# Reshaping a nanobody against a turtle TRIM7-like protein

A tryptophan on one of the target's loops lay against an aspartate and a proline in the nanobody's CDR3, one of several aromatic side chains at the site. The target was an E3 ubiquitin-protein ligase TRIM7-like protein from Cryptodira. All the structures and binding effects described here were computed, and none was measured.

Target sequence: WEKWKSQQPVEISSGLEEGIHIFMKKYTILKKTLQKFKDTLSSELEREWANVTLDPDTAHELLTLSEDGKTVSWGGWHVLPHNSKRFNLAPCVLGCEGFISGRHYWEVGDGGDWWAVGVARESVRREEWIRCDPEEGIWALSLHTNQDFAFTCPLTLSWSPKRIRVSLDYEGGQVAFFDANSWASIFTFPPASFAGERIFPFFWVHGDDSQLRLYP

Starting nanobody: QVQLVETGGGLVQAGGSLRLSCAASGRLSSLSIMAWFRQAPGTEREFVALITYGGTTHYADSVKGRFVISRDNDKNMAYLQMNSLKSEDTAIYYCGAQKKYSPIDPSTLEAYDYWGQGTQVTVSS

This is the structural model for those sequences.
């Protein structure tokens, strides 16, 4: 380095200087091309980021939803009008928008010790107790310490991530979960057929200090 | 500790009606479910109806449309109005209540912590 610098000729040939110019131009083009790819990829990811809000018409009577539809917490008693869409027994709620095509994701965080997140078929049972089971129309990942809840929602974490990305690929029949901070894959369900049915974001919350927050 | 006491059982003719009551000795959590189960001779105790603190109800298929469960939270009471009674409704009826909310199917025995001693309902043909 110092040896090369101190010995560099004052007369750099025009061929060498021209070579440096050509290299710098190629480098600049490559850098712009890479930035264009980054911008395109970011734009496509933003289009797949669903703005999920919680549907109060589906919310169990023990769930409290924030006014912006982005937070659900457990506790409190609510007098609610009769609604065939409402979960009667399990403390569940759906997102407002159901999907029938495309790829979508949303992020869920700030959870307590007793929650499940994923997707559900529109036809999922409302009046009866439900299980987080693909055969019953629910693809969900949970965090809990009670083994009795494991019979209801068997796919569970042994650790508590700060934020989970839920990913739905409708045509591929894929429901997958990622740690939103590390981008590590947590779990991917085997492919399923949704058969043209609407698939909704799904949330289960119970316990005194349990809540969930949606992102964006 | 909460104690549950069922009353209102008895003998009734088929097609008749009967009203069961369940009294809790202490105040239950506003998150608790109260339920009725029944056990006929030679059978296991089976789910009949449940009611949440907020008044949401759920019924076994065999009684849906004939039985009505209700609840008075101020008195810590649950009631089962049984109409159009059939001989197959003959059983000992048990009241159950949760100590605290449980993430267990409330149509199962395991979901309930407190039980009464039962009241006999006999439906004659």
């Amino acid at each position: 380095w110092e040896k090369w610098k101190s010995q560099q000729p004052v007369e750099i040939s025009s061929g060498l200087e021209e070579g440096i110019h050509i290299f710098m131009k190629k480098y600049t083009i490559l850098k712009k091309t890479l930035q264009k790819f980054k911008d395109t990829l970011s734009s496509e990811l933003e289009r797949e980021w669903a703005n999920v809000t919680l549907d109060p018409d589906t919310a169990h009577e023990l769930l409290t939803l924030s006014e912006d539809g982005k937070t659900v917490s457990w506790g409190g008693w609510h007098v609610l009008p009769h609604n065939s869409k409402r979960f009667n027994l399990a403390p569940c709620v759906l997102g407002c928008e159901g999907f029938i095509s495309g790829r979508h994701y949303w992020e869920v965080g700030d959870g307590g010790d007793w929650w499940a997140v994923g997707v559900a078929r529109e036809s999922v049972r409302r009046e009866e107790w439900i299980r987080c089971d693909p055969e019953e129309g629910i693809w969900a990942l949970s965090l809990h310490t009670n083994q009795d809840f494991a019979f209801t929602c068997p796919l569970t974490l042994s650790w508590s991530p700060k934020r989970i990305r839920v990913s739905l690929d409708y045509e591929g029949g894929q429901v997958a979960f990622f740690d939103a901070n590390s981008w590590a894959s947590i779990f991917t369900f085997p492919p399923a057929s949704f058969a043209g049915e609407r698939i909704f974001p799904f949330f289960w919350v119970h316990g005194d200090d349990s809540q969930l927050r949606l992102y964006p | 500790q909460v104690q549950l006491v069922e009353t209102g059982g008895g003998l009734v003719q088929a097609g008749g009606s009967l009203r069961l009551s369940c009294a809790a000795s202490g105040r239950l959590s506003s998150l608790s479910i109260m339920a009725w189960f029944r056990q006929a001779p030679g059978t296991e105790r089976e789910f009949v109806a449940l009611i949440t603190y907020g008044g949401t109800t759920h019924y076994a298929d065999s009684v849906k449309g004939r039985f009505v469960i209700s609840r008075d939270n101020d008195k810590n009471m649950a009631y089962l109005q049984m109409n159009s009674l059939k001989s197959e409704d003959t059983a000992i009826y048990y009241c159950g209540a949760q100590k605290k909310y449980s993430p267990i199917d409330p149509s199962t025995l395991e979901a309930y912590d407190y039980w009464g001693q039962g009241t006999q309902v006999t439906v004659s043909s």

Numbering runs sequentially along each chain, without an antibody scheme. Each round changed the best design so far, called the reference, and was judged against it.

## Round 1: L31E

The L31E variant was predicted to gain affinity and became the reference. In CDR1, the leucine had rested against the target's L62 and W74. Glutamate kept both contacts and added a hydrogen bond to W74. A polar side chain seemed to suit this spot, even with the negative charge of the target's D208 nearby.

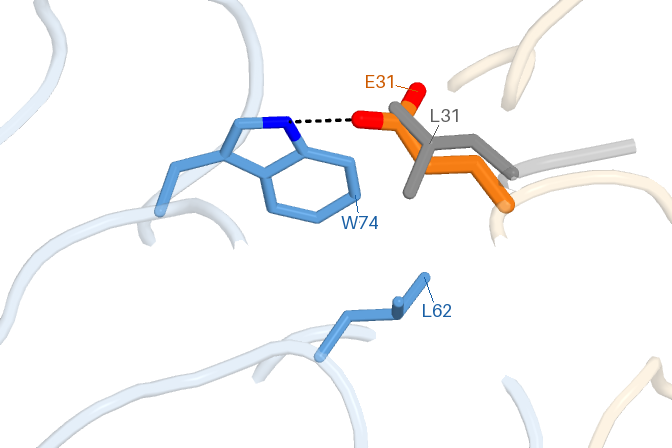
L31E beside target residues L62 and W74, with the old side chain in gray, the new one in orange and the target's residues in blue. The close-ups each come from a single predicted structure, whose polar contacts are dashed; the description keeps to bonds found in a majority of the models.

## Round 2: G54I

With G54I, the complex was expected to form less readily, so the change was dropped. This CDR2 glycine had only grazed the target's E61 and W77. Isoleucine pressed against both, but the binder's T52 lost its hydrogen bond to E61, and its E31 lost contact with the target's L62. Fitting in the new side chain apparently disturbed other parts of the interface.

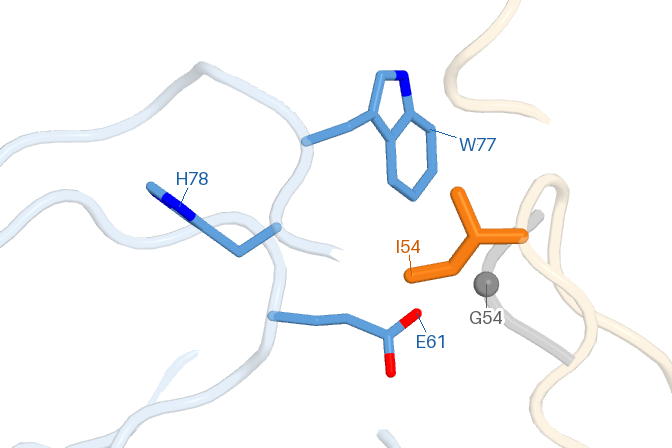
G54I with target residues E61, W77 and H78.

## Round 3: P103G

For P103G, the prediction was that binding roughly held, and the reference stayed. The CDR3 proline had leaned on the target's W114 and F149. Glycine merely brushed W129, F149, T152 and H206, while the binder's L50 came away from the target's L89. The contacts did not explain why these losses cost so little.

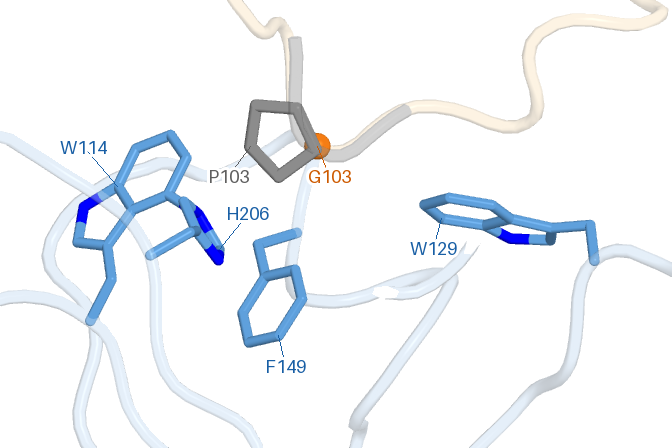
P103G among target residues W114, W129, F149 and H206.

## Round 4: G54L

G54L left the binder about as potent in the model and was not kept. Like isoleucine, leucine turned glycine's faint contacts with the target's E61 and W77 into full ones, but it cost nothing elsewhere. Leucine branches farther from the backbone, which may have made it easier to accommodate.

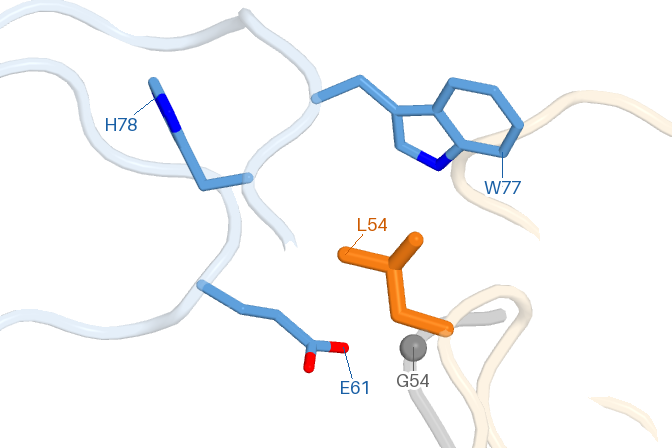
G54L with target residues E61, W77 and H78.

## Round 5: D105F

The D105F variant lost a great deal of predicted affinity and was discarded. The CDR3 aspartate had lain against the target's W129. With phenylalanine there, the binder could not be placed reliably, so there were no new contacts to interpret. Either the added bulk or the missing charge could have been responsible.

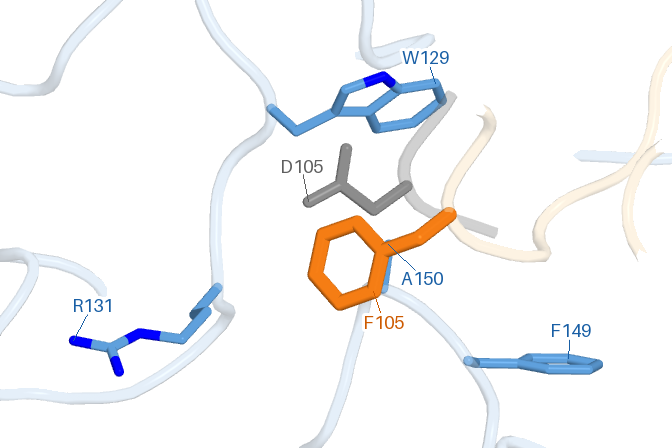
D105F with target residues W129, R131, F149 and A150.

## Round 6: E31S

After E31S, the complex was computed to form about as readily, and glutamate stayed in the reference. Serine still touched the target's L62 and W74, giving up both the hydrogen bond to W74 and the like charge near D208. Those effects may have offset each other, and the hydrogen bond itself appeared dispensable.

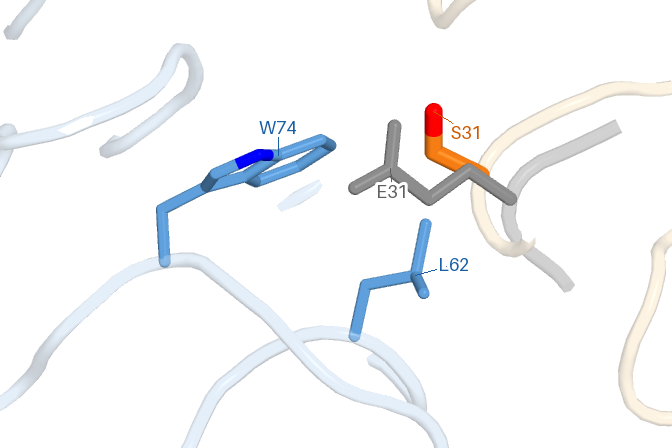
E31S beside target residues L62 and W74.

## Round 7: E31G/I104G

In the case of E31G/I104G, modelled binding worsened sharply, and neither change was kept. In CDR1, G31 lost the target's W74 and scarcely reached L62. In CDR3, G104 gave up isoleucine's contact with the target's D148 and only skimmed W129. The binder's L50 also parted from the target's L89.

Removing two side chains probably weakened both loops' hold and made them more flexible, but the cost could not be assigned to either change alone.

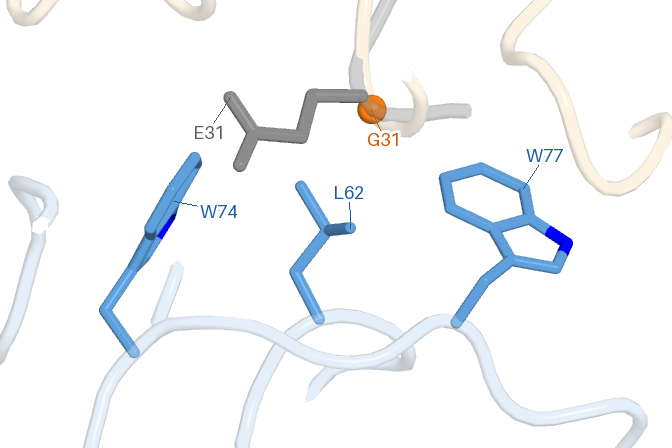
E31G with target residues L62, W74 and W77.

## Round 8: I104R

I104R made the binder more potent in the prediction, and it joined E31 in the reference. Isoleucine had touched only D148, in a helical part of the target. Arginine kept that contact, formed a salt bridge with D148 and reached the target's F151. Either the charge pairing or the contact with the aromatic ring could have supplied the gain.

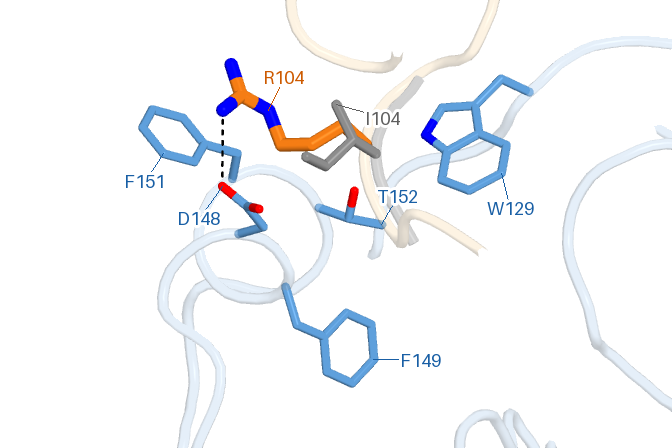
I104R among target residues W129, D148, F149, F151 and T152.

## Round 9: E31I

The E31I variant suffered a large loss of computed affinity and was set aside. Glutamate had lain against the target's W74 and hydrogen-bonded to it, whereas isoleucine made only a glancing contact with W77. Elsewhere, the binder's G54 backbone gained a hydrogen bond to the target's E61, and its P106 met the target's L89. The binder seemed to have shifted, with those gains failing to replace CDR1's grip on W74.

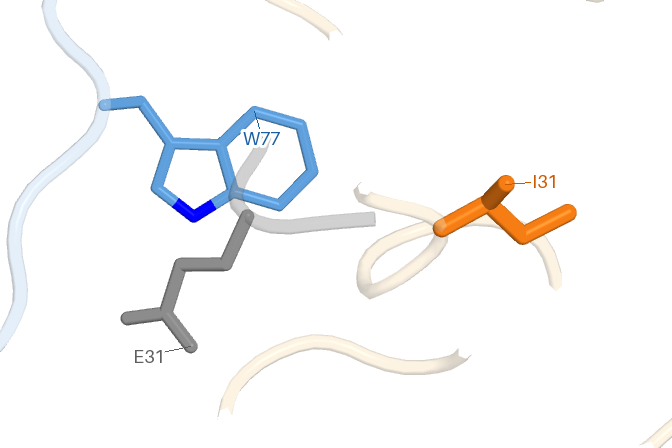
E31I near target residue W77, with the old binder laid onto the new pose.

## Round 10: P103L

Once the binder carried P103L, its complex was predicted to form less readily, so proline stayed. In this reference, proline touched the target's D148, F149 and H206, and its backbone hydrogen-bonded to T152. Leucine added contacts with W114 and N146 but lost that bond. Since glycine had been tolerated earlier, excess bulk was a likelier cause than the loss of proline's rigidity.

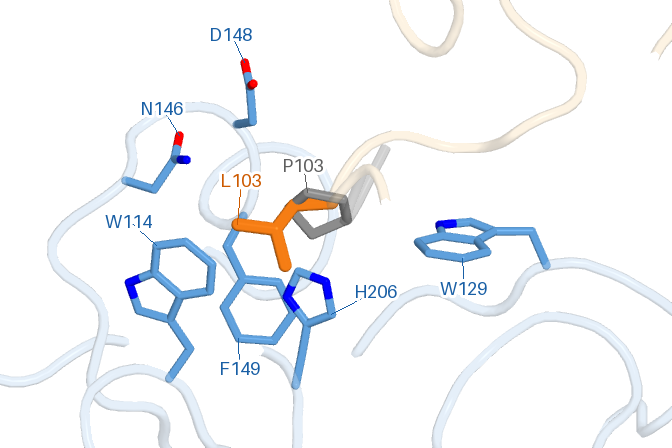
P103L among target residues W114, W129, N146, D148, F149 and H206.

## Round 11: R104L

As for R104L, predicted binding held about level, and arginine remained in the reference. Leucine lost the salt bridge but still lay against the target's D148 and F151. Meanwhile, the binder's Y101 traded the target's P91 and H206 for L62 and H60, hydrogen-bonding to the latter.

Arginine and leucine both reached F151, which isoleucine had not. That suggested the ring contact mattered more than charge, although the rearrangement at Y101 may also have compensated.

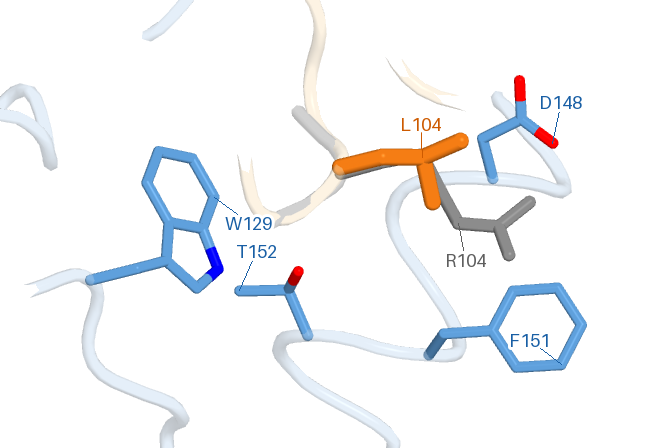
R104L with target residues W129, D148, F151 and T152.

## Round 12: P106L

P106L rendered the modelled binder far less potent and was rejected. Leucine kept this CDR3 proline's contact with the target's W129 and added L89, so the contacts did not account for the drop. Proline restricts the backbone and may have held the loop in a shape that fitted the site.

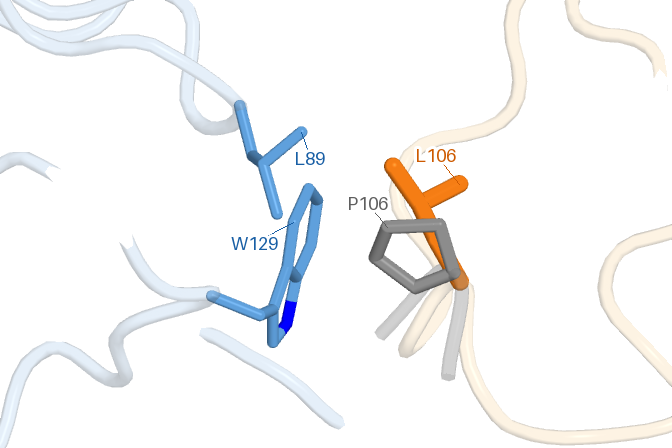
P106L beside target residues L89 and W129.

## Round 13: E31M

The E31M variant was expected to lose affinity, leaving the reference unchanged. Methionine kept glutamate's contact with the target's W74 and added L62 and G75, but made no hydrogen bond. Leucine, isoleucine and methionine had now all trailed glutamate while serine had matched it, suggesting a preference for polarity over hydrophobic bulk.

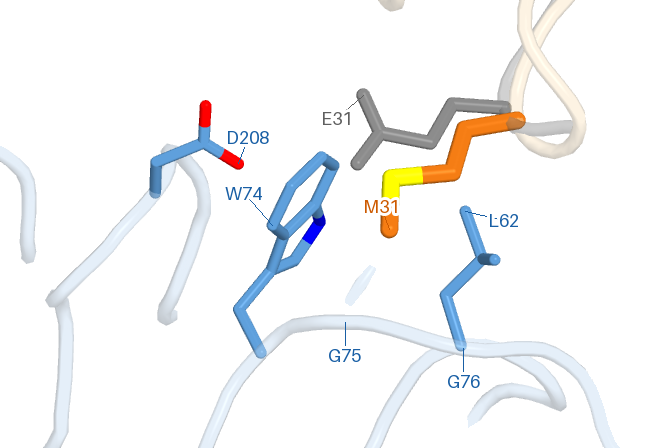
E31M with target residues L62, W74, G75, G76 and D208.

## Round 14: H58Y/Y101F

With H58Y/Y101F, the complex was predicted to form more readily, and both changes entered the reference. In CDR2, histidine had touched the target's L89, and the larger tyrosine also reached E128. In CDR3, phenylalanine kept tyrosine's contacts with the target's W74, P91 and H206 and added W129.

Shedding the hydroxyl may have let the ring settle among these largely aromatic neighbors. Neither change was tried alone, however, so the credit belonged to the pair.

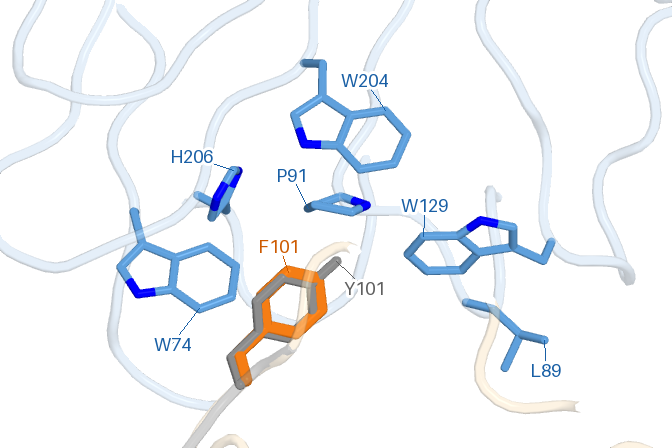
Y101F among target residues W74, L89, P91, W129, W204 and H206.

## The final design: L31E/H58Y/Y101F/I104R

The best design carried L31E/H58Y/Y101F/I104R. It was predicted to bind far better than the starting nanobody, and its interface was modelled with confidence.

Final sequence: QVQLVETGGGLVQAGGSLRLSCAASGRLSSESIMAWFRQAPGTEREFVALITYGGTTYYADSVKGRFVISRDNDKNMAYLQMNSLKSEDTAIYYCGAQKKFSPRDPSTLEAYDYWGQGTQVTVSS

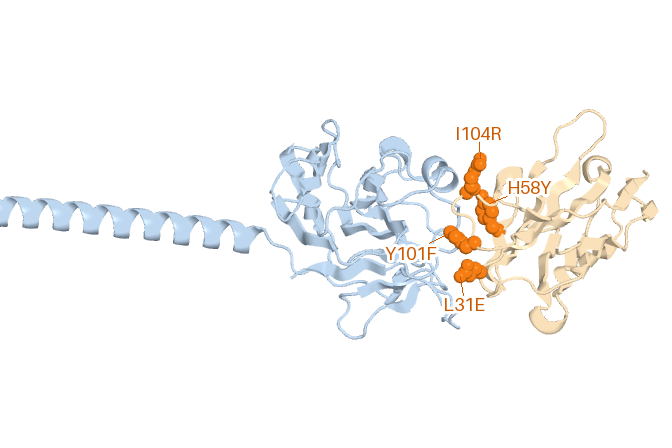
The whole final complex, with the target in pale blue, the binder in pale orange and the side chains that differ from the start as orange spheres.

## What this target wants from a binder

In CDR1, the predictions favored a polar residue at position 31, either glutamate or serine, against the target's W74. In CDR2, the binder's T52, T56 and G54 backbone hydrogen-bonded to the target's E61, while L50 and Y53 rested on the target's L89 and W77, respectively. Of these CDR2 positions only 54 was varied, and glycine was enough.

The predictions also favored the aromatic pair of Y58, beside the target's L89 and E128, and F101, touching its W74 and W129. Binder position 104 did best with a side chain that reached both D148 and F151 on the target, whether arginine or leucine. Around it, the binder's D105 and P106 were worth preserving against W129, and position 103 accepted proline or glycine.

The changes to avoid were hydrophobic residues at 31, isoleucine at 54, leucine at 103 or 106, phenylalanine at 105, and glycines at 31 and 104 together. Several of these touched more of the target and still lowered predicted affinity, so added contact alone was a poor guide.